# Tuning a minibinder against a Chryseolinea serpens RES domain protein

The target is a RES domain-containing protein from Chryseolinea serpens, possibly just one domain of the full protein. Its site spans helices and loops, mixing arginines and glutamines with nonpolar patches.

Target sequence: MHCYRIMQERYATAPYSFSGTAKRWNPRGSNMFYAASSAALAQLEYLCIRGHVVGTQAWRMVIYEIRDETSIGEINPARLPGDWNALPHRLITQEIGKQWLASSDSPFLKVPSARLHLQFFPAEFNLLINPDFPELRNLLTVSDTVPFSFLLNA

Starting binder, a 68-residue helical minibinder: MSLYEQVRADPGENAQWVEYAITKLEEAKDFLDDDTNGPRNDEAALILITEALGILEGVAENIRRRLQ

Predicted starting complex, target first:
């Protein structure tokens, strides 16, 4: 299967890199990055999080292929609190991601997107990716890197 | 609702709001450190800094009211 990550042009030559900043599913200092199940979801995430910043930069869509889908984990959304998708990011979802990363059993975890109602999970998802997982680059390959712009005036 | 207003409506989450502001400031600094895209980077950084300021002003006001 494919997954999708928007990166600034200057960083897209490092498709396995990550910032270490705190996000919904990780506290500060976690070694992970995020991709979306579709190019449309990746764009929706960016627009909702970054707003007008999207118009200031040149972007690349990094398209990955997951070589072994049997390794993909999936959270149980029934265990999420009602405010799991709120701002500010909740400690409970950050702890879920941290605990998953520490387990080292899989380089991939499907999580719901805060952009979508939970009924669309797991058909639509974000993917947490452990870049430090042994032999990750055999499990997650870059299929393409495509320049694009957000088509806000179409 | 502005980020300031969201923060003021949620005084139990001040620490996580500060963490969110820190993430925005880290992204802003990353743009300012990059000399290759000049004015566009300044524009991106200004947007992020403005958002972080709104959050931090909201947290500060939440704290002031608690101290009263």
């Amino acid at each position: 299967m494919h997954c999708y990550r928007i990166m600034q042009e200057r960083y897209a030559t490092a498709p396995y890199s990550f910032s270490g900043t705190a996000k919904r599913w990780n506290p500060r200092g976690s070694n992970m990055f995020y991709a979306a199940s579709s190019a449309a979801l990746a764009q929706l995430e960016y627009l909702c999080i970054r707003g007008h910043v999207v118009g200031t930069q040149a972007w690349r869509m990094v398209i990955y292929e997951i070589r072994d889908e049997t390794s993909i984990g999936e959270i149980n959304p029934a265990r999420l609190p009602g405010d799991w998708n709120a701002l500010p990011h909740r400690l409970i979802t950050q702890e879920i991601g941290k605990q998953w990363l520490a387990s080292s059993d899989s380089p991939f975890l499907k999580v719901p997107s805060a952009r979508l109602h939970l009924q669309f999970f797991p058909a639509e998802f974000n993917l947490l990716i452990n870049p430090d997982f042994p032999e990750l680059r055999n499990l997650l390959t870059v299929s393409d890197t495509v320049p694009f712009s957000f088509l806000l005036n179409a | 609702m502005s980020l300031y207003e969201q923060v003021r409506a949620d005084p139990g989450e001040n620490a996580q709001w500060v963490e969110y502001a820190i993430t925005k400031l880290e992204e802003a600094k990353d743009f300012l450190d990059d000399d290759t895209n000049g004015p566009r980077n300044d524009e991106a950084a200004l947007i992020l800094i403005t958002e972080a300021l709104g959050i931090l002003e909201g947290v500060a006001e939440n704290i002031r009211r608690r101290l009263q």

All structures and binding effects here were predicted by computation, and none was measured. Each design was compared with the reference, meaning the best binder up to that point.

## Helix 2 along the target's Arg28 and Pro88

The first swap, E19Q, replaced a helix 2 glutamate that lay against the target's Ala22 and formed a salt bridge with its Arg28. Computed binding stayed about level, and the starting binder remained the reference. Glutamine kept the Ala22 contact but lost the bridge, which suggested that this charge pair contributed little.

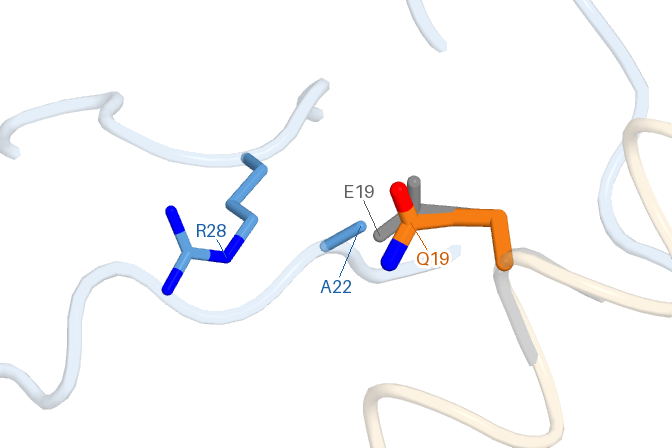
E19Q beside the target's Ala22 and Arg28, with the old side chain gray, the new one orange and target residues blue. Only one of the repeated predictions is pictured each time, with dashes for its possible hydrogen bonds; a bond that most other predictions lack is treated as absent in the text.

Q16F and W17Y came together. The binder's Gln16 had rested on the target's Pro88 and Leu91 and hydrogen-bonded to its Gln94 and His89 backbone, while neighboring Trp17 covered the target's Leu87 and Pro88. Computed binding went down sharply, and the binder could not be placed reliably. Losing the amide, shrinking the tryptophan ring, or both could have been responsible.

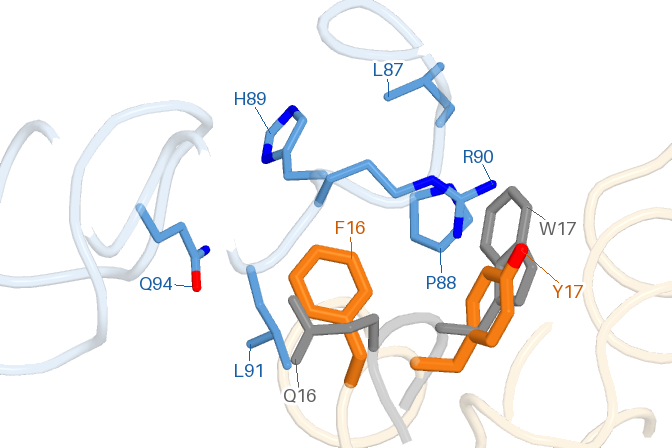
Q16F and W17Y at the target's Leu87 to Leu91 stretch and Gln94.

E26A shortened a helix 2 glutamate that touched the target's Thr21 and paired with its Arg28. Computed binding went up, making this the new reference. Alanine only grazed Thr21, but the binder's Thr23 now met that residue and its Glu19 nestled against Arg28. A second acid near Arg28 may have been redundant, and removing it perhaps let the neighbors settle closer.

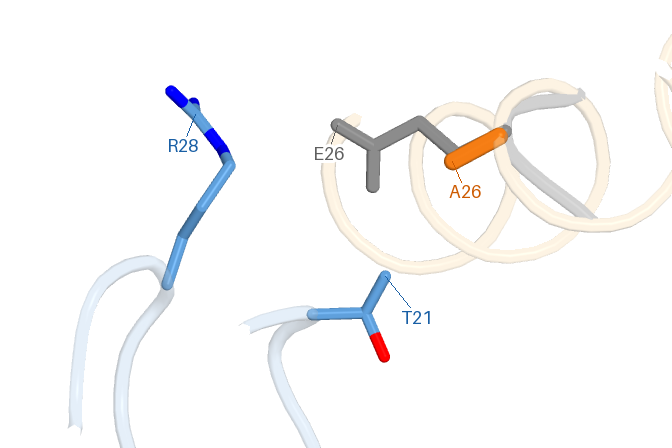
E26A near the target's Thr21 and Arg28.

Q16M changed only the glutamine that hydrogen-bonded to the target's His89 backbone and Gln94. Down went computed binding, and the swap was dropped. Methionine still lay on the target's Pro88 and Leu91 but made no hydrogen bonds, so nonpolar contact probably could not replace the amide's polar fit.

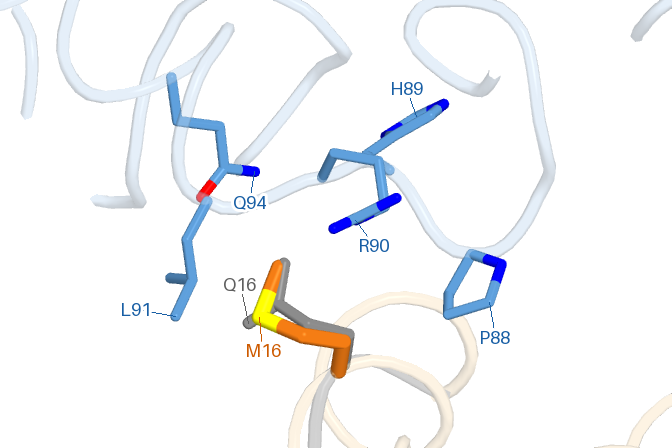
Q16M among the target's Pro88, His89, Leu91 and Gln94.

## Around the target's Thr56, Arg10 and Arg90

One design combined E13D and R40G. The binder's loop residue Glu13 had touched the target's Pro88 and Arg90, and its Arg40, in helix 3, had leaned on the target's Thr56 and hydrogen-bonded to the Gly55 and Thr56 backbone. Computed binding hardly moved, so the reference stood. Asp13 gained a salt bridge to Arg90 and the Gly40 backbone bonded to the target's Gln57, possibly offsetting contacts lost nearby.

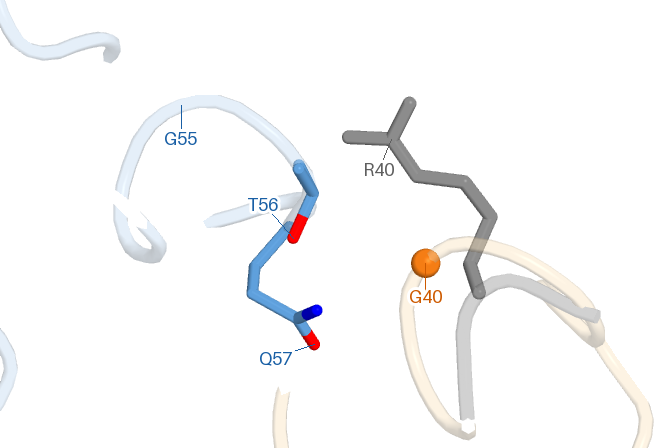
R40G beside the target's Gly55, Thr56 and Gln57.

F31E replaced a helix 2 ring that sat against the target's Gln8, Val53 and Gln57. The result was a steep drop in computed binding, and the swap was discarded. Glutamate hydrogen-bonded to both glutamines, but the binder shifted, and its Asp30 and Asp34 lost contacts with the target's Arg10. Accommodating this long polar side chain seemed to cost more than its bonds returned.

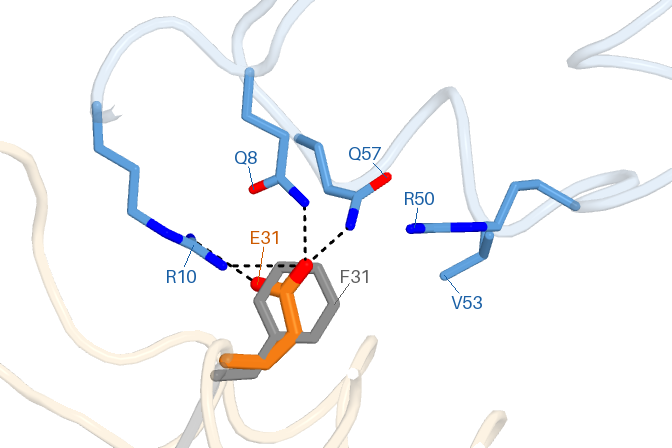
F31E among the target's Gln8, Arg10, Arg50, Val53 and Gln57.

E13L and R40L put leucines in place of the glutamate by the target's Pro88 and Arg90 and the arginine by its Gly55 and Thr56. Computed binding was essentially unchanged, and neither was kept. The leucines still touched Pro88 and Thr56, respectively, hinting that both positions were tolerant. The binder's Gln16 also lost its hydrogen bonds without a net penalty, so those bonds may not be the whole explanation for Q16M.

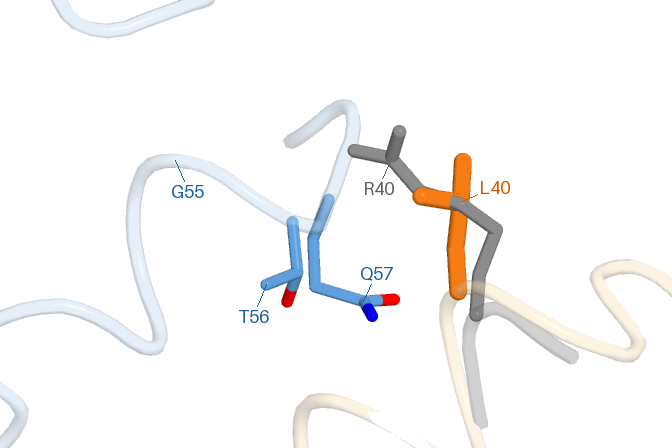
R40L next to the target's Gly55, Thr56 and Gln57.

Q6W, D30Y, N41S and A44R arrived as a set. Gln6, in the binder's helix 1, had skimmed the target's Leu87, and Asp30 had engaged the target's Arg10 by salt bridge and Tyr11 by hydrogen bond. In helix 3, Asn41 had bonded to the target's Gln57 and Ala44 had touched its Thr56. Computed binding fell a long way, with no dependable bound arrangement, and the set was rejected. Added bulk and the missing acid were both plausible causes.

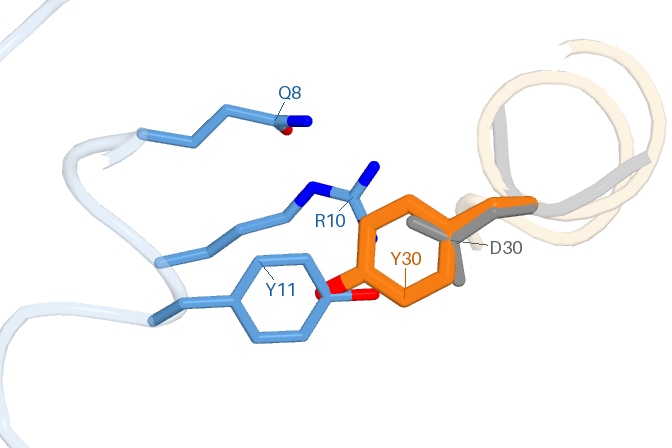
D30Y, laid onto the earlier design's pose, by the target's Gln8, Arg10 and Tyr11.

Another design carried D10K, E19I, Y20F and E43N. The binder's Asp10 and Glu19 had formed salt bridges with the target's Arg90 and Arg28, respectively. Its Tyr20 had covered the target's Leu87 and His89, and its Glu43 had touched the target's Thr56. Computed binding went down, leaving the reference in place. Phe20 preserved the ring contacts, Ile19 touched Arg28 without a bridge, and Asn43 only brushed Thr56. Lys10 bonded to the Leu87 backbone but brought positive charge near Arg90, a likely though unisolated liability.

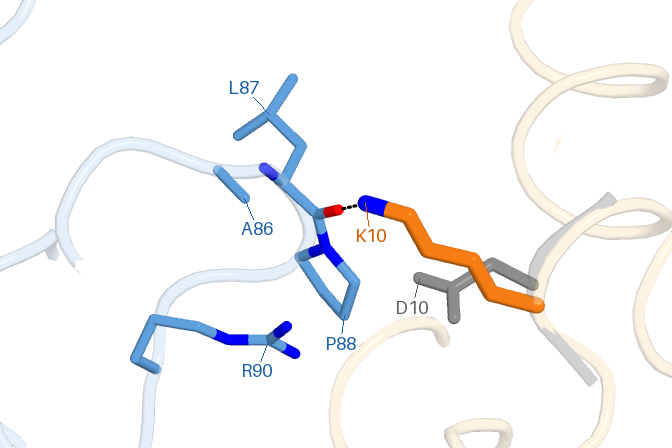
D10K near the target's Ala86, Leu87, Pro88 and Arg90.

E13D was then paired with E43R, changing the glutamates that met the target's Pro88 and Arg90 in one case and its Thr56 in the other. Computed binding rose, and both swaps entered the reference. Asp13 kept Pro88 and formed a salt bridge with Arg90, while Arg43 still lay against Thr56. The bridge may have helped, but it had also appeared in an earlier design with no net gain.

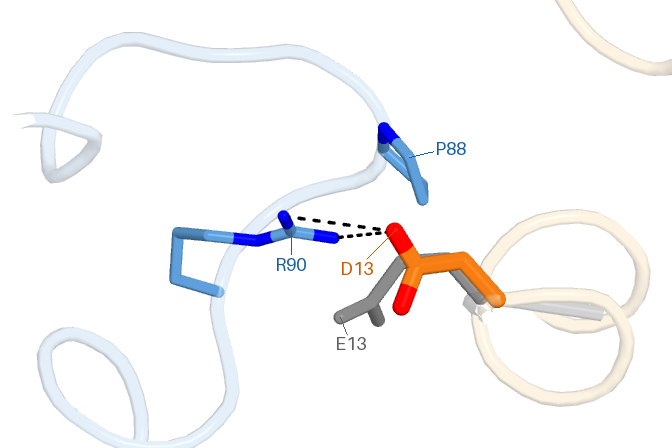
E13D beside the target's Pro88 and Arg90.

## The target's Arg50 and the length of helix 2

E27K and F31L altered the binder glutamate paired with the target's Arg50 and the ring against its Gln8, Val53 and Gln57. This pair sent computed binding far down and was abandoned. No trustworthy complex emerged. Lysine facing arginine could have been repulsive, although leucine might also have fitted poorly.

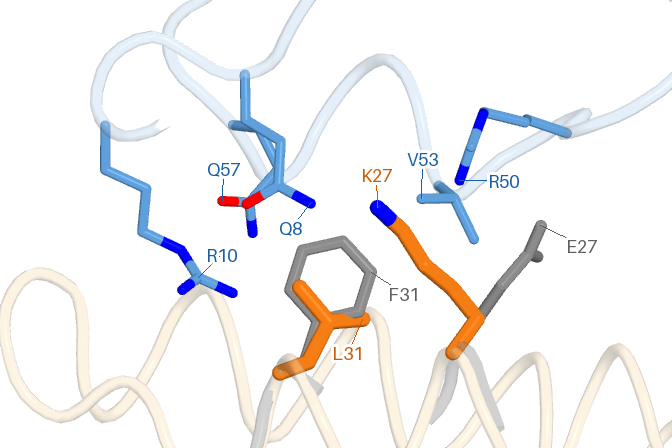
F31L and E27K, laid onto the earlier design's pose, near the target's Gln8, Arg50, Val53 and Gln57.

The same positions changed in a design with E27D, F31D, R40G and T50S. Besides the Arg50 bridge and the ring contacts, this involved the binder's Arg40, bonded to the target's Thr56 backbone, and its Thr50, which had no stable partner. Up went computed binding, and all four swaps were carried forward.

Asp31 hydrogen-bonded to the target's Gln8 and Gln57 and took over the Arg50 bridge, as Asp27 drew back. Gly40 made only faint contact and Ser50 nothing lasting, but the binder's Asn37 now bonded to the Thr56 backbone. Aspartate's shorter reach may have suited this spot better than glutamate's had, though the accompanying swaps could have made that fit possible.

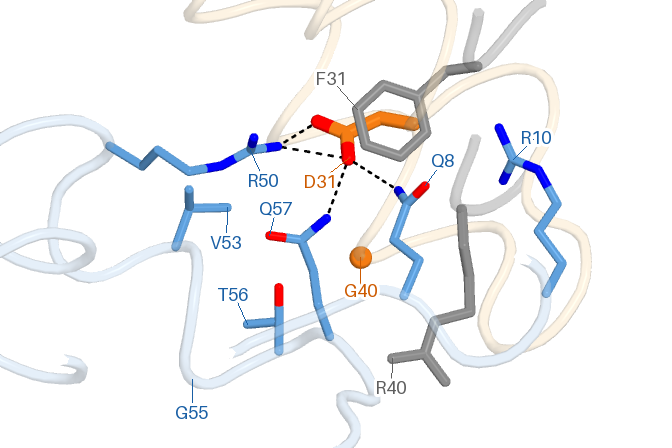
F31D and R40G around the target's Gln8, Arg50, Thr56 and Gln57.

Next came Y20M, A26R, D27E and N37S. The binder's Tyr20 had covered the target's Leu87 and His89, its Ala26 and Asp27 had lightly met the target's Thr21 and Arg50, and its Asn37 had bonded to the Thr56 backbone. Computed binding dropped heavily, and none was retained. Met20 traded His89 for Pro88, Arg26 pressed on Thr21, Glu27 paired with the target's Lys23, and Ser37 lost the backbone bond. The binder's Asp30 also lost its Arg10 bridge, so the damage may have been spread out.

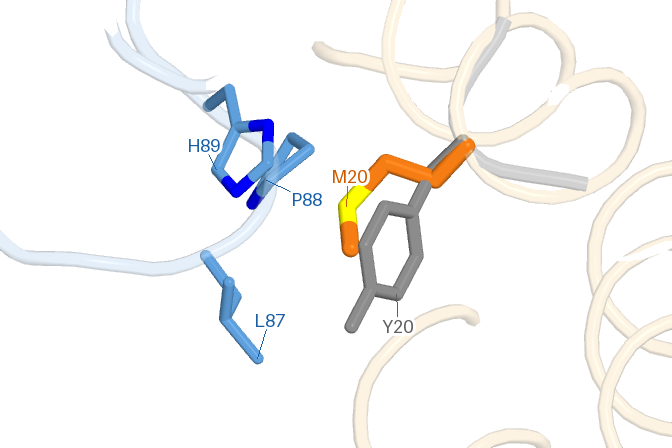
Y20M at the target's Leu87, Pro88 and His89.

E19L and D30S removed two binder acids. Glu19 had paired with the target's Arg28, and Asp30 had bridged to the target's Arg10 amid hydrogen bonds to Gln8, Arg10 and Tyr11. Computed binding went down steeply, no pose was reliable, and the reference held. Since E19Q had shed that position's charge harmlessly, Asp30 was the likelier loss, though leucine was never tested alone.

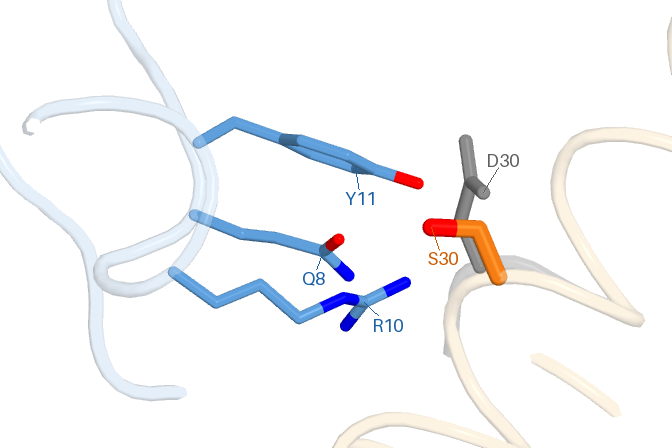
D30S, laid onto the earlier design's pose, beside the target's Gln8, Arg10 and Tyr11.

I22L, T23H, D33E and N37G were tried together. The binder's Ile22 and Asp33 had only grazed the target's Arg28 and Arg10. Its Thr23 had touched the target's Thr21 and bonded to the Ala22 backbone, and its Asn37 had bonded to the Thr56 backbone. A large fall in computed binding ruled the set out. Leu22 stayed marginal, His23 bonded to Thr21 and met the target's Lys23, Glu33 bridged to Arg10, and Gly37 had no steady partner. The new contacts apparently could not replace the bonds to target backbone.

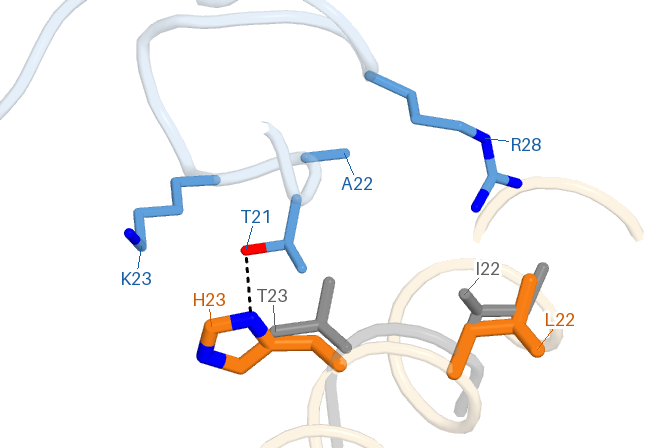
T23H and I22L near the target's Thr21, Ala22, Lys23 and Arg28.

## Between the target's Gln8 and Gln57

D13Q and D31F replaced the binder aspartates paired with the target's Arg90 and Arg50, the latter also bonded to its Gln8 and Gln57. Computed binding declined, so both aspartates stayed. Gln13 kept only the Pro88 contact, and Phe31 lay against the target's Gln8, Gln57 and Trp59. The binder's Asp27 picked up Arg50, but this apparently did not make up for the lost polar contacts.

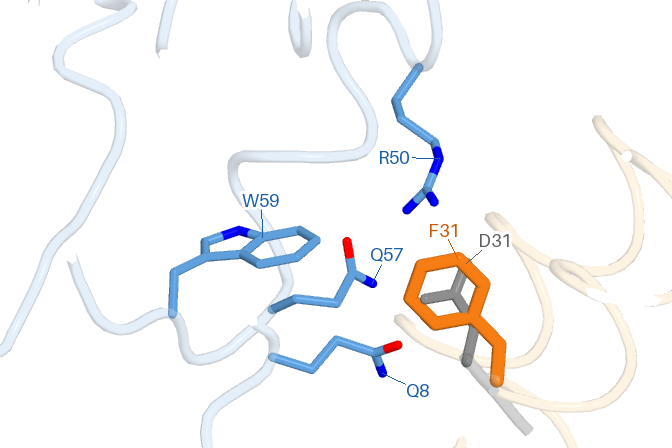
D31F among the target's Gln8, Arg50, Gln57 and Trp59.

A further design held I22L, D31I, D34Q and N41M. The binder's Ile22 had skimmed the target's Arg28, and its Asp34 the target's Gln8, Arg10 and Ala58. Asp31 had linked Gln8, Arg50 and Gln57, with Asn41 also bonding to Gln57. Computed binding came out lower, and the reference was unchanged. Leu22, Gln34 and Met41 rested on the target's Arg28, Arg10 and Thr56, respectively, while Ile31 made little contact. Leaving Gln57 without these hydrogen-bond partners may have outweighed the extra packing.

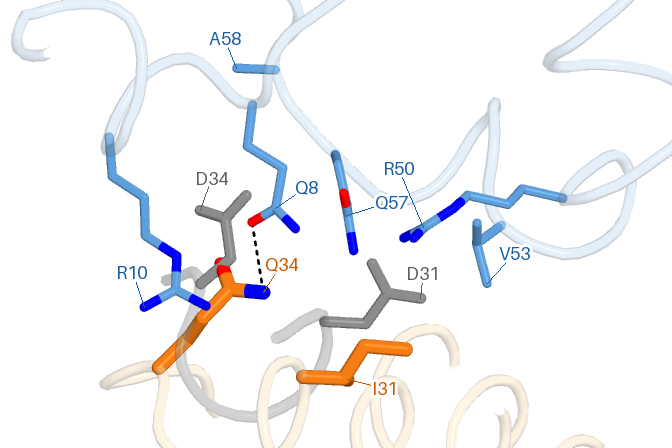
D31I and D34Q near the target's Gln8, Arg10, Val53 and Gln57.

D31N and L48F changed the aspartate bridging to the target's Arg50 and a helix 3 leucine just within reach of that arginine. Computed binding went down, and both were set aside. Asn31 kept the Gln8 and Gln57 bonds and Phe48 lay against Arg50, but the bridge vanished, as did the one between the binder's Asp30 and the target's Arg10. This suggested that charge mattered at position 31, although the new ring could also have interfered.

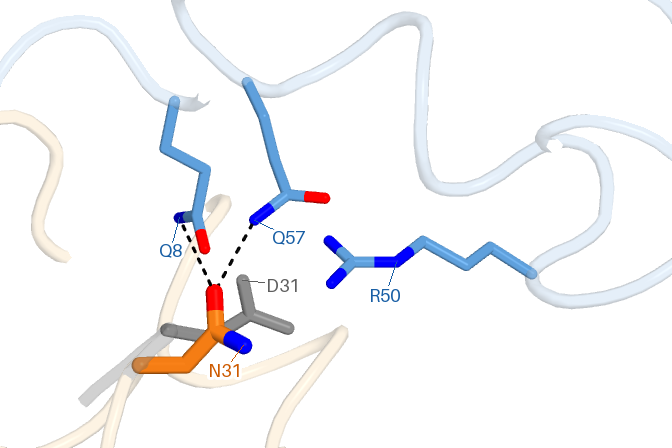
D31N between the target's Gln8, Arg50 and Gln57.

D13E, Q16T, D27I and A44V spanned the interface. The binder's Asp13 had bridged to the target's Arg90, and its Gln16 had bonded to His89 and Gln94. Its Asp27 had brushed the target's Arg50, and its Ala44 had sat against Val53 and Gln57. Computed binding sank markedly, and the swaps were not kept. Glu13 had no stable contact, Thr16 retained only Pro88, and Ile27 remained peripheral. Val44 reached Arg50 too, perhaps crowding Asp31, which lost its Gln57 bond.

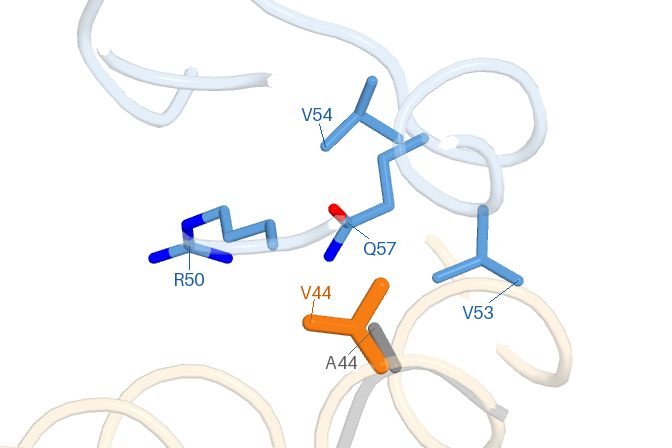
A44V against the target's Arg50, Val53, Val54 and Gln57.

## What the target wants

The best design overall carried E13D, E26A, E27D, F31D, R40G, E43R and T50S. Its computed binding was far above that of the start, and its interface was predicted with confidence.

Final sequence: MSLYEQVRADPGDNAQWVEYAITKLADAKDDLDDDTNGPGNDRAALILISEALGILEGVAENIRRRLQ

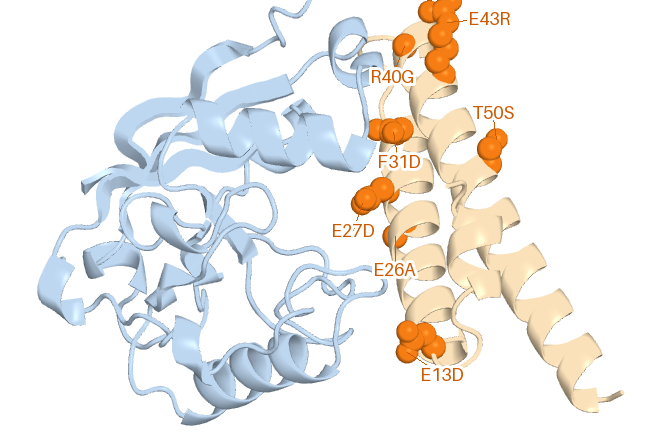
The whole final complex, with the target pale blue, the binder pale orange and side chains that differ from the start as orange spheres.

The predictions favored short acids facing the target's arginines: binder Asp13 at Arg90, Asp30 at Arg10 and Tyr11, and Asp31 among Gln8, Arg50 and Gln57. They also favored keeping the binder's Gln16, Trp17 and Tyr20 over the target's Leu87 to Leu91 stretch. Binder Thr23, Asn37 and Asn41 supplied compact hydrogen-bonding groups, while Ala44 and Ile47 provided nonpolar contact with the target's Val53. Most of these preferences were inferred from combined swaps.

Single swaps gave the clearest guidance, favoring alanine over glutamate at binder position 26, glutamine over methionine at 16, and phenylalanine over glutamate at 31. The charge at 19 and the arginine at 40 looked dispensable. The predictions argued against placing lysines opposite the target's arginines, enlarging Ala44, or trading well-placed polar groups for nonpolar bulk.